Reshaping a helical minibinder against PhoP

Target, the bacterial alkaline phosphatase synthesis transcriptional regulatory protein PhoP (possibly a single domain): MSGAQKTILVVDDDEDFREQMSLQLEAAGYNVVTADGEEAARRTLEDLNPDLAVIDLMMEHVDGGFTLAYRLKKRQPPVPVIMITAVASETGLDFASAAASESGWMRVDALLSKPVRPEQLRREIARLLPE

Starting minibinder, 77 residues: DEEDEEEEEMRREVVKYFYRFLRTLYKLQLRQKKEGNKKRVRKLKRFAKRYLRRFAKRYGLEDDEIAKFFLRLIEAV

This is the structural model for those sequences.
């Protein structure tokens, strides 16, 4: 086969979320590796070169999403990052839409709100990982 | 030394990301106020203040002028 299966790293401390994402993304044809926090993700990244990462902004530490995104963008080649945030569940507002006009504000490639709509997530992944 | 310098650079960049995140929350708060959504203004205020205080504590920024400026902005809405 000329094309390798793309690997998605999913980082979130919610086990149900990680399982839901694995099932949906595997059904879409991706290889999925999960980590339950920033520290676990850093250990995983010692031996993994993911094609894209989906990471939760608010993990075991308030800065965990920021530091992990920084590290992923510093890799060679940089890993595309989709950040997920609970701002909508806390505030009732779609933060991702408000942040869309802020080009490059966190150096993440997309920002989505929880609960994550599967079709929206797949569209962002396809956009960031063309063939 | 070199490892300390890389960690310091990461911390500075993370703080920039955090302040941009707060700026976006502040814009949302202002929009909700203009639309008359008082309940959402209060929810955004509580969320932004909680997050700012936790982040400032973790990064030693409780006395930082930018962090204090954002707290005043959020409170004034």
């Amino acid at each position: 086969m000329s094309g390798a299966q793309k690997t998605i790293l999913v980082v979130d401390d919610d086990e149900d979320f990680r399982e839901q994402m694995s099932l949906q993304l595997e059904a879409a044809g991706y290889n999925v590796v999960t980590a339950d926090g920033e520290e676990a993700a850093r250990r995983t990244l010692e031996d993994l070169n993911p094609d894209l990462a989906v990471i939760d902004l608010m993990m075991e530490h308030v800065d965990g999403g920021f530091t992990l995104a920084y590290r992923l963008k510093k890799r060679q080649p940089p890993v595309p990052v989709i950040m997920i945030t609970a701002v909508a569940s806390e505030t009732g507002l779609d933060f991702a839409s408000a942040a869309a006009s802020e080009s490059g504000w966190m150096r993440v490639d997309a920002l989505l709100s929880k609960p994550v709509r599967p079709e929206q997530l797949r569209r962002e992944i396809a956009r960031l990982l063309p063939e | 030394d070199e490892e300390d310098e890389e960690e310091e650079e990461m911390r500075r960049e993370v703080v920039k990301y955090f302040y941009r995140f707060l700026r976006t929350l502040y814009k949302l708060q202002l929009r909700q106020k203009k639309e008359g959504n008082k309940k959402r203004v209060r929810k955004l205020k509580r969320f932004a203040k909680r997050y700012l205080r936790r982040f400032a504590k973790r990064y030693g920024l409780e006395d930082d002028e930018i962090a204090k400026f954002f707290l005043r902005l959020i409170e004034a809405v």

The site on PhoP centred on a hydrophobic surface that included Met58, Phe66, Tyr70, Val87, Leu93, Phe95 and Trp105, with charged Asp63, Arg71, Glu90 and Glu102 around it. The binder laid two helices across this surface: the first ran from the target's Tyr70 towards Leu93, and the second returned past Thr91 to Asp63. Nothing here was measured experimentally; all structures and binding effects are computational predictions.

Round 1. E13T/R20K left computed binding about the same, and the starting design remained the running best. On the binder's first helix, Thr13 lay against the target's Tyr70 as Glu13 had. Lys20 preserved the packing of Arg20 on the target's Trp105 and added a hydrogen bond to the Gly104 backbone, with no evident benefit.

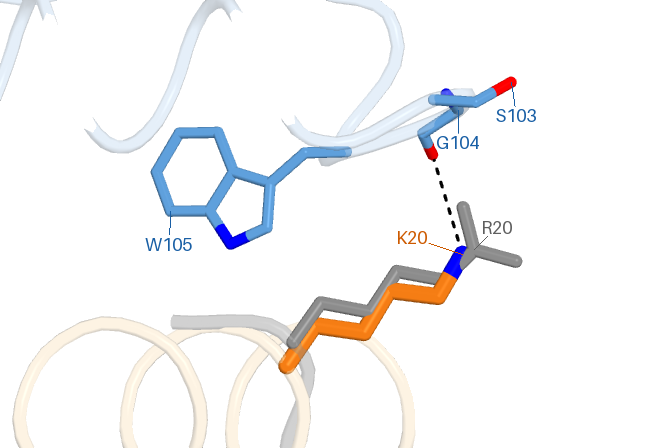
R20K beside the target's Ser103, Gly104 and Trp105, with the old side chain in gray, the new one in orange and target residues in blue. In every panel, a dashed line is a polar contact in that particular model; the text counts only contacts that most of the models share.

Round 2. With F47V/R58K, computed binding went down, and the pair was dropped. On the second helix, the binder's Phe47 had covered the target's Met58, Val87, Glu90 and Thr91, while its Arg58 had engaged His61 and Val62 and formed a salt bridge with Asp63. Valine offers less surface and lysine fewer hydrogen-bond donors, but the variant could not be placed reliably, so either explanation was conjecture.

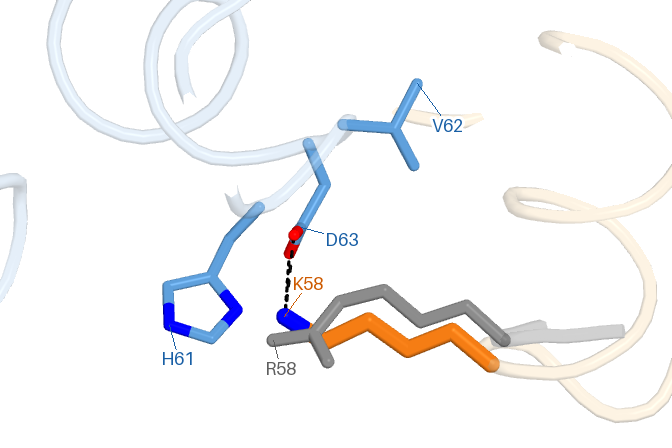
R58K with the target's His61, Val62 and Asp63.

Round 3. R20Q/F47W/R58Q/Y59F lowered computed binding and was set aside. The binder's Gln20 gained hydrogen bonds to the target's Trp105 and Met106, and Trp47 kept the old ring's contacts while adding a hydrogen bond to Glu90. However, Gln58 exchanged the salt bridge to the target's Asp63 for a neutral hydrogen bond and left His61 and Val62, while Phe59 lacked the hydroxyl that had bonded to Asp63. The losses around that aspartate may have outweighed the gains.

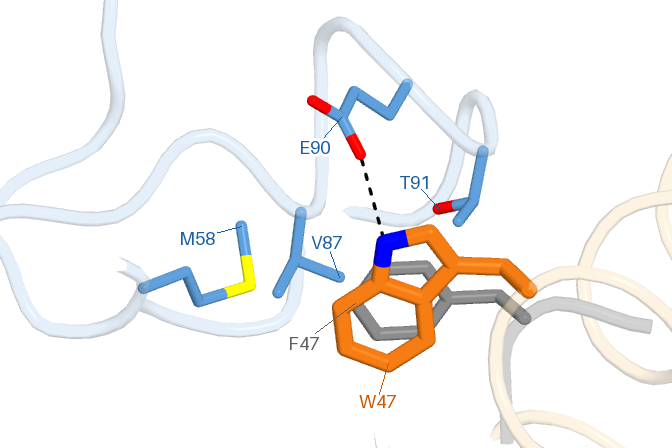
F47W with the target's Met58, Val87, Glu90 and Thr91.

Round 4. Computed binding fell sharply with E7K/F55Y, which was discarded. The binder's Glu7 had grazed the target's Arg71, and Phe55 had nestled against Val62, Asp63 and Phe66. Lysine could have repelled the arginine, or the added hydroxyl could have crowded a snug position; without a dependable pose, neither idea could be checked.

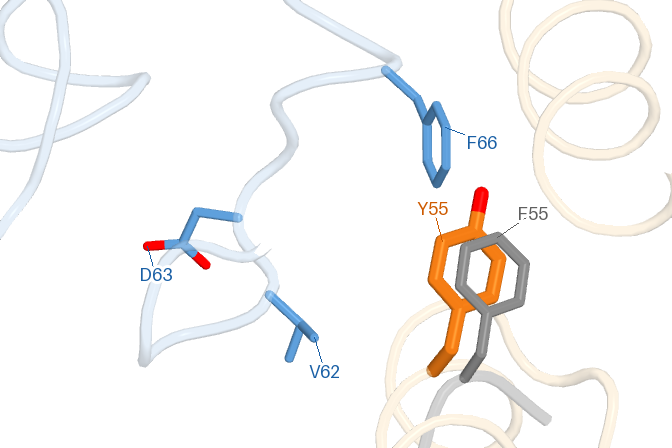
F55Y with the target's Val62, Asp63 and Phe66.

Round 5. Y17W/L44G raised computed binding sharply and became the running best. On the first helix, Trp17 met the same target residues as the tyrosine had (Phe66, Tyr70, Met106 and Arg107), with a larger ring. On the second, Gly44 gave up most of the leucine's contact with the target's Thr91 and Leu93. The binder's Thr24 gained a hydrogen bond to Glu102 and its Arg40 one to the Gly92 backbone, although Tyr51 lost Phe66. Fuller aromatic packing, room for the target's loop to settle, or both could have accounted for the gain.

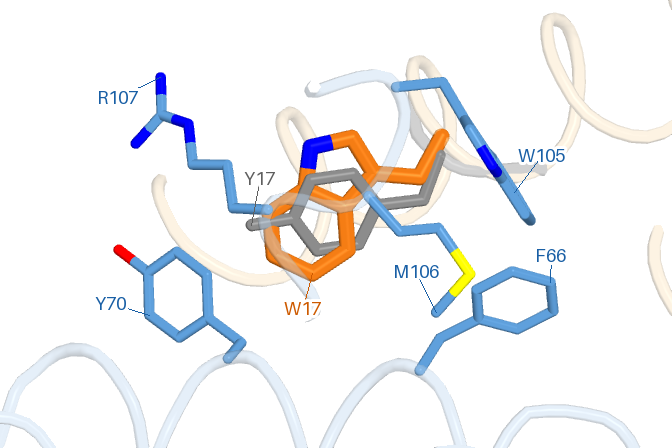
Y17W among the target's Phe66, Tyr70, Trp105, Met106 and Arg107.

Round 6. E13S/R20G/K27R/K43H made little difference to computed binding, so the round 5 design stood. The binder's Ser13, Arg27 and His43 maintained their predecessors' contacts with the target's Tyr70, Glu102 and Thr91, respectively. Gly20 lost the hydrogen bond to Gly104 and most of the packing on Trp105, and the binder's Arg23 lost its salt bridge to Glu102. Those interactions therefore seemed dispensable in this combination.

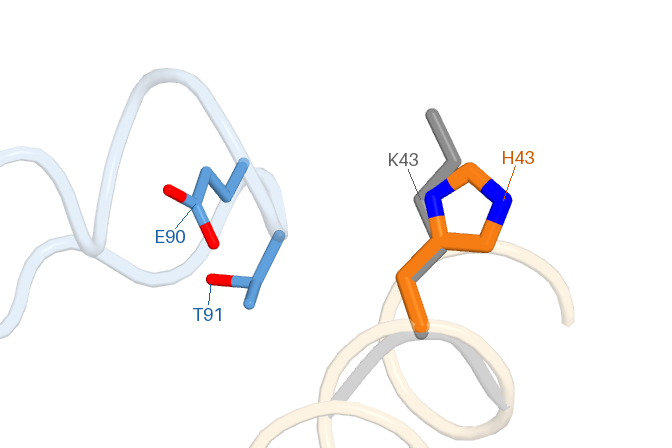
K43H next to the target's Glu90 and Thr91.

Round 7. Under E7D/R58Q, computed binding went down, and neither mutation was kept. In the running best, the binder's Glu7 formed a salt bridge with the target's Arg71, which the shorter Asp7 scarcely reached. Gln58 made hydrogen bonds to the target's Asp63 and the Val62 backbone but lost the charge pairing and the His61 contact. A salt bridge thus disappeared on each helix, and either loss might have mattered.

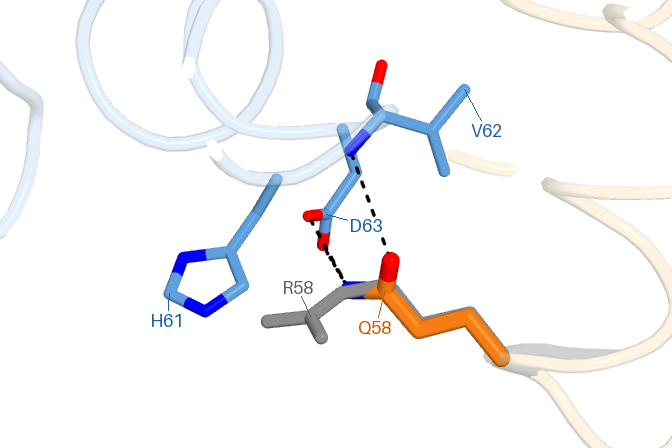
R58Q with the target's His61, Val62 and Asp63.

Round 8. R58H/Y59K reduced computed binding and was not carried forward. The binder's His58 still touched the target's His61 and hydrogen-bonded to Asp63, but lost Val62 and the salt bridge. Lys59 made its own salt bridge to Asp63 in place of the tyrosine's hydrogen bond. A nearby positive charge was apparently not enough to replace the arginine and tyrosine together.

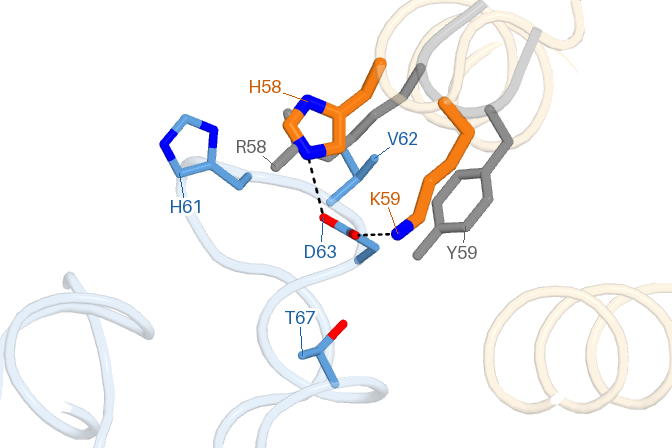
R58H and Y59K near the target's His61, Val62, Asp63 and Thr67.

Round 9. Computed binding went up with Q29A/R40I/F47Y/Y51N, which became the running best. The binder's Ile40 traded a hydrogen bond to the Gly92 backbone for packing on both Gly92 and Leu93, a plausible fit for a nonpolar side chain; Ala29, like the glutamine, only brushed Leu93. Tyr47 stayed on the target's Val87, Glu90 and Thr91 but left Met58. The smaller Asn51 retained Met58 and Val62 without the former backbone hydrogen bond. Meanwhile, the binder's Phe21 reached Met58 and Trp17 gained a backbone hydrogen bond to Trp105. The gain could not be assigned to any one mutation.

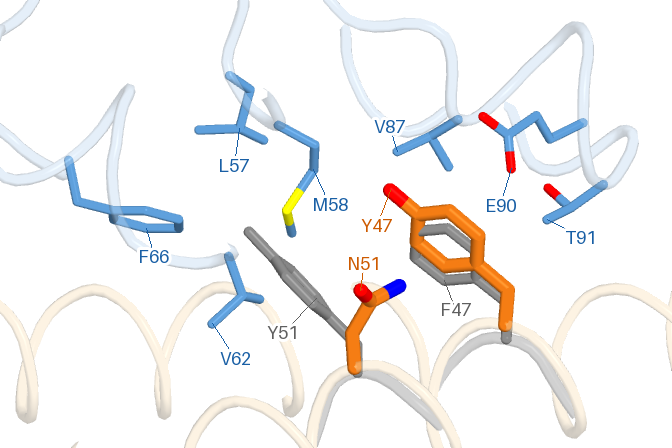
F47Y and Y51N with the target's Leu57, Met58, Val62, Phe66, Val87, Glu90 and Thr91.

Round 10. R23H/Y47R/R50K/R54K sent computed binding far down and was rejected. The binder adopted a different pose, with position 23 moving from a salt bridge with the target's Glu102 to packing on Met58 and Val62. Arg47, Lys50 and Lys54 made no lasting contact, so the ring packing, the Glu90 salt bridge and the Val62 contact of their predecessors all vanished. Putting a charge where a ring had covered Val87 was one plausible cause.

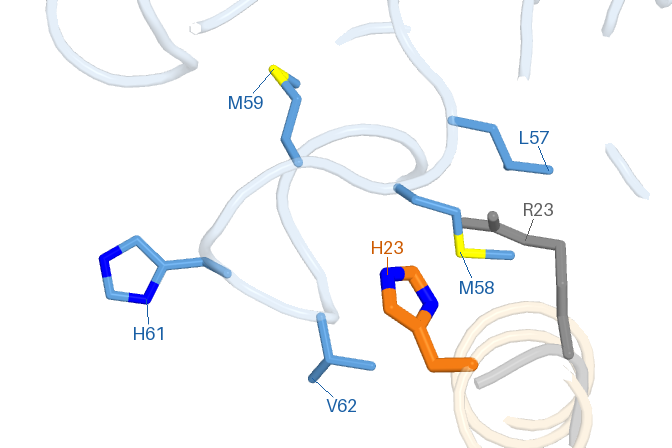
R23H with the target's Leu57, Met58, Met59, His61 and Val62, the old binder laid onto the new pose.

Round 11. After E9D/R54K, computed binding held roughly level, and the round 9 design stayed in place. The binder's Glu9 had only skimmed the target's Tyr70 and Lys74, and Asp9 skimmed Tyr70 alone. Lys54 rested on the target's Val62 as the arginine had, suggesting that R54K by itself had not caused the previous round's fall.

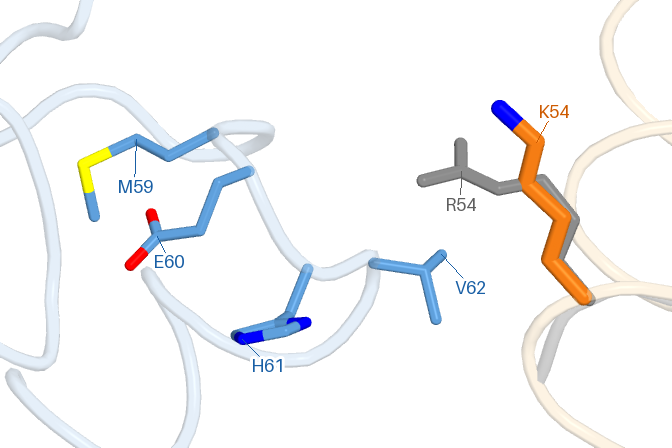
R54K beside the target's Met59, Glu60, His61 and Val62.

Round 12. E7I/Y47R brought a steep drop in computed binding and was abandoned. No trustworthy pose emerged. The binder's Ile7 could not have replaced the salt bridge to the target's Arg71, and Arg47 removed the ring that had lain on Val87, Glu90 and Thr91. Y47R had now accompanied two large losses, which cast suspicion on it without isolating it.

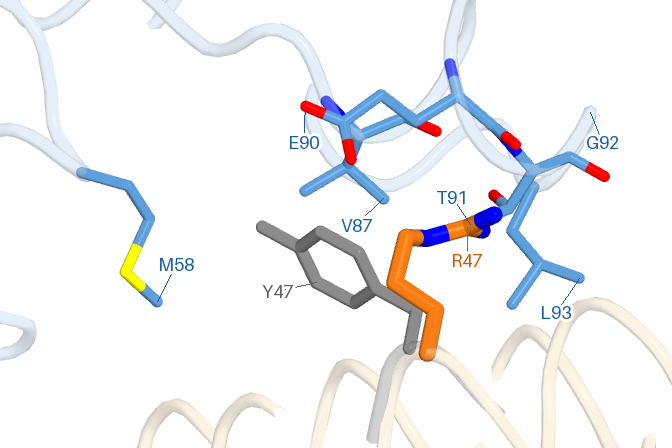
Y47R with the target's Met58, Val87, Glu90, Thr91 and Leu93, the variant laid onto the earlier design's pose.

Round 13. Computed binding declined with F18H/R20H/T24V/R58F, leaving the running best unchanged. The binder's His18 extended from the target's Phe66 to Val62 and Asp63, and His20 added a hydrogen bond to Trp105. Val24 picked up Ala98 but could no longer hydrogen-bond to Glu102. Phe58 merely leaned on the target's Asp63, losing the salt bridge and the bond to His61. Replacing polar partners of two acidic residues with hydrocarbon may have cost more than the new packing returned.

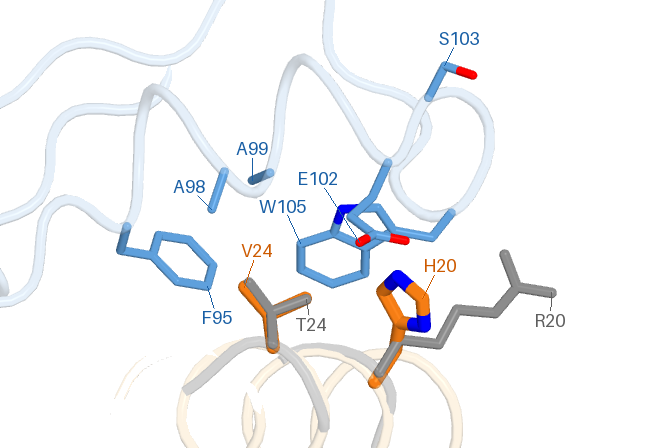
T24V and R20H with the target's Phe95, Ala98, Ala99, Glu102, Ser103 and Trp105.

Round 14. E6A/M10H/V14M/F18W cut computed binding heavily and was not retained. Along the first helix, Ala6 lost a faint contact with the target's Tyr70, His10 lost the methionine's contact with Arg71, and Met14 shifted from Thr67 to Tyr70 while keeping Phe66. Trp18 spread from Phe66 onto Met58 and Val62. The binder also lost the Glu7 salt bridge, the backbone hydrogen bond of Trp17 and the packing of Phe21 on Phe66. Extra bulk at positions 14 and 18 may have unseated the helix.

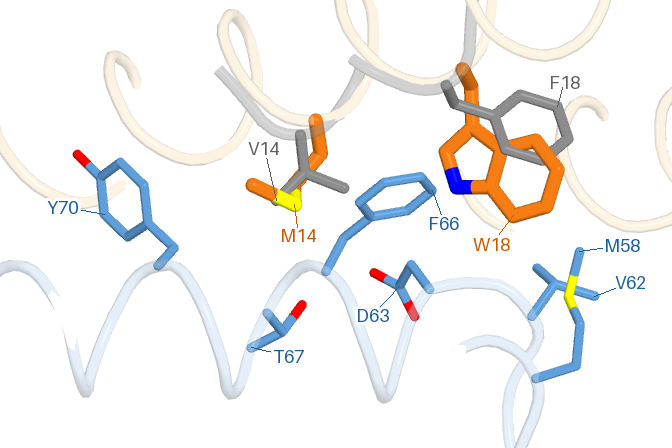
V14M and F18W with the target's Met58, Val62, Asp63, Phe66, Thr67 and Tyr70.

Round 15. E9D/K43R had no clear effect on computed binding and was not adopted. The binder's Asp9 again made only glancing contact with the target's Tyr70. Arg43 kept the lysine's packing on Thr91 and added hydrogen bonds to the backbone of the target's Ser89 and Glu90. Such bonds at the edge of an interface compete with water, which might explain the lack of gain.

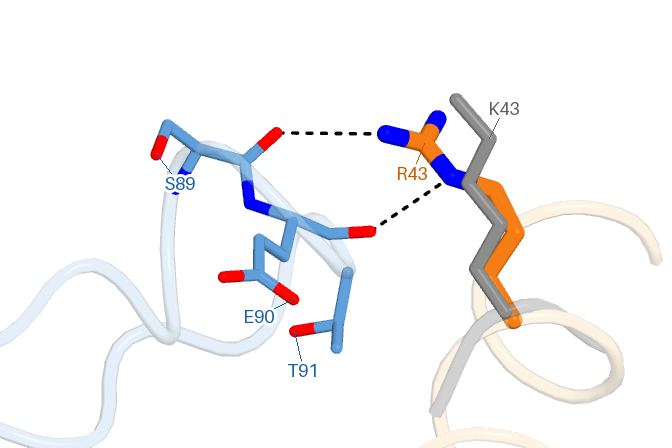
K43R with the target's Ser89, Glu90 and Thr91.

Round 16. With E9W/V14L, computed binding went down steeply, and the pair was discarded. The binder's Trp9 settled on the target's Tyr70, which the glutamate had only grazed, while Glu13 and Trp17 both lost that tyrosine. Leu14 kept Phe66 but moved from Thr67 to Asp63. Trp17 lost its backbone hydrogen bond and now packed on Leu57 and Trp105. As in round 14, enlarging position 14 coincided with a rearranged first helix, although Trp9 could equally have displaced its neighbours.

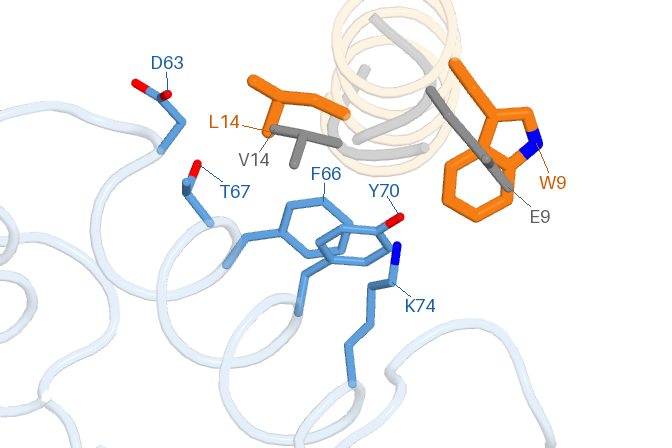
V14L and E9W with the target's Asp63, Phe66, Thr67, Tyr70 and Lys74.

Round 17. E6D/E35K/K43R/D63N left computed binding essentially unchanged, and the running best stood. The binder's positions 35 and 63 made no regular contact with PhoP before or after. Its Asp6 remained at the fringe of the target's Tyr70, and Arg43 packed on Thr91 as the lysine had, this time without the backbone hydrogen bonds of round 15.

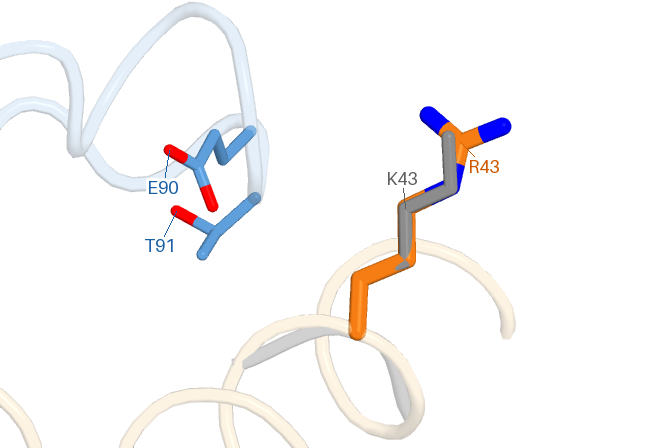
K43R beside the target's Glu90 and Thr91.

The best design overall came from round 9 and carried Y17W/Q29A/R40I/L44G/F47Y/Y51N. Its computed binding was far above that of the start, and its interface was predicted with confidence.

Final sequence: DEEDEEEEEMRREVVKWFYRFLRTLYKLALRQKKEGNKKIVRKGKRYAKRNLRRFAKRYGLEDDEIAKFFLRLIEAV

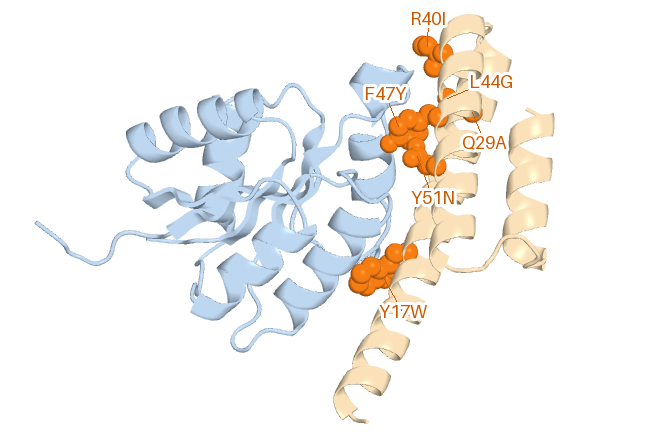
The final complex, with the target in pale blue, the binder in pale orange and side chains that differ from the start as orange spheres.

For this target, the predictions favor an aromatic centre on the binder's first helix: Trp17 against the target's Phe66, Tyr70 and Met106, with Phe18 on Phe66 and Phe21 reaching Leu57, Met58, Val87, Phe95 and Trp105. The binder's Met10 and compact Val14 fit along the target's Thr67, while Leu25, Leu28 and Ile40 cover the Leu93 and Phe95 patch. On the second helix, the favored designs have phenylalanine or tyrosine at 47, over the target's Val87 and Thr91, and Phe55 against Val62. Gly44 and Asn51 suggest that smaller residues suit those positions, though each arrived with other mutations.

Around that centre, the predictions favor matched polar partners: the binder's Arg58 and Tyr59 for the target's Asp63, Glu7 for Arg71, and Thr24 for Glu102. Every round that replaced Arg58 or Glu7 lowered computed binding, always alongside other changes. They also argue against arginine or valine at 47, larger residues at 14, and added bulk at 9 or 18. Binder positions 13, 20 and 43 appear tolerant, and extra hydrogen bonds there brought no predicted advantage.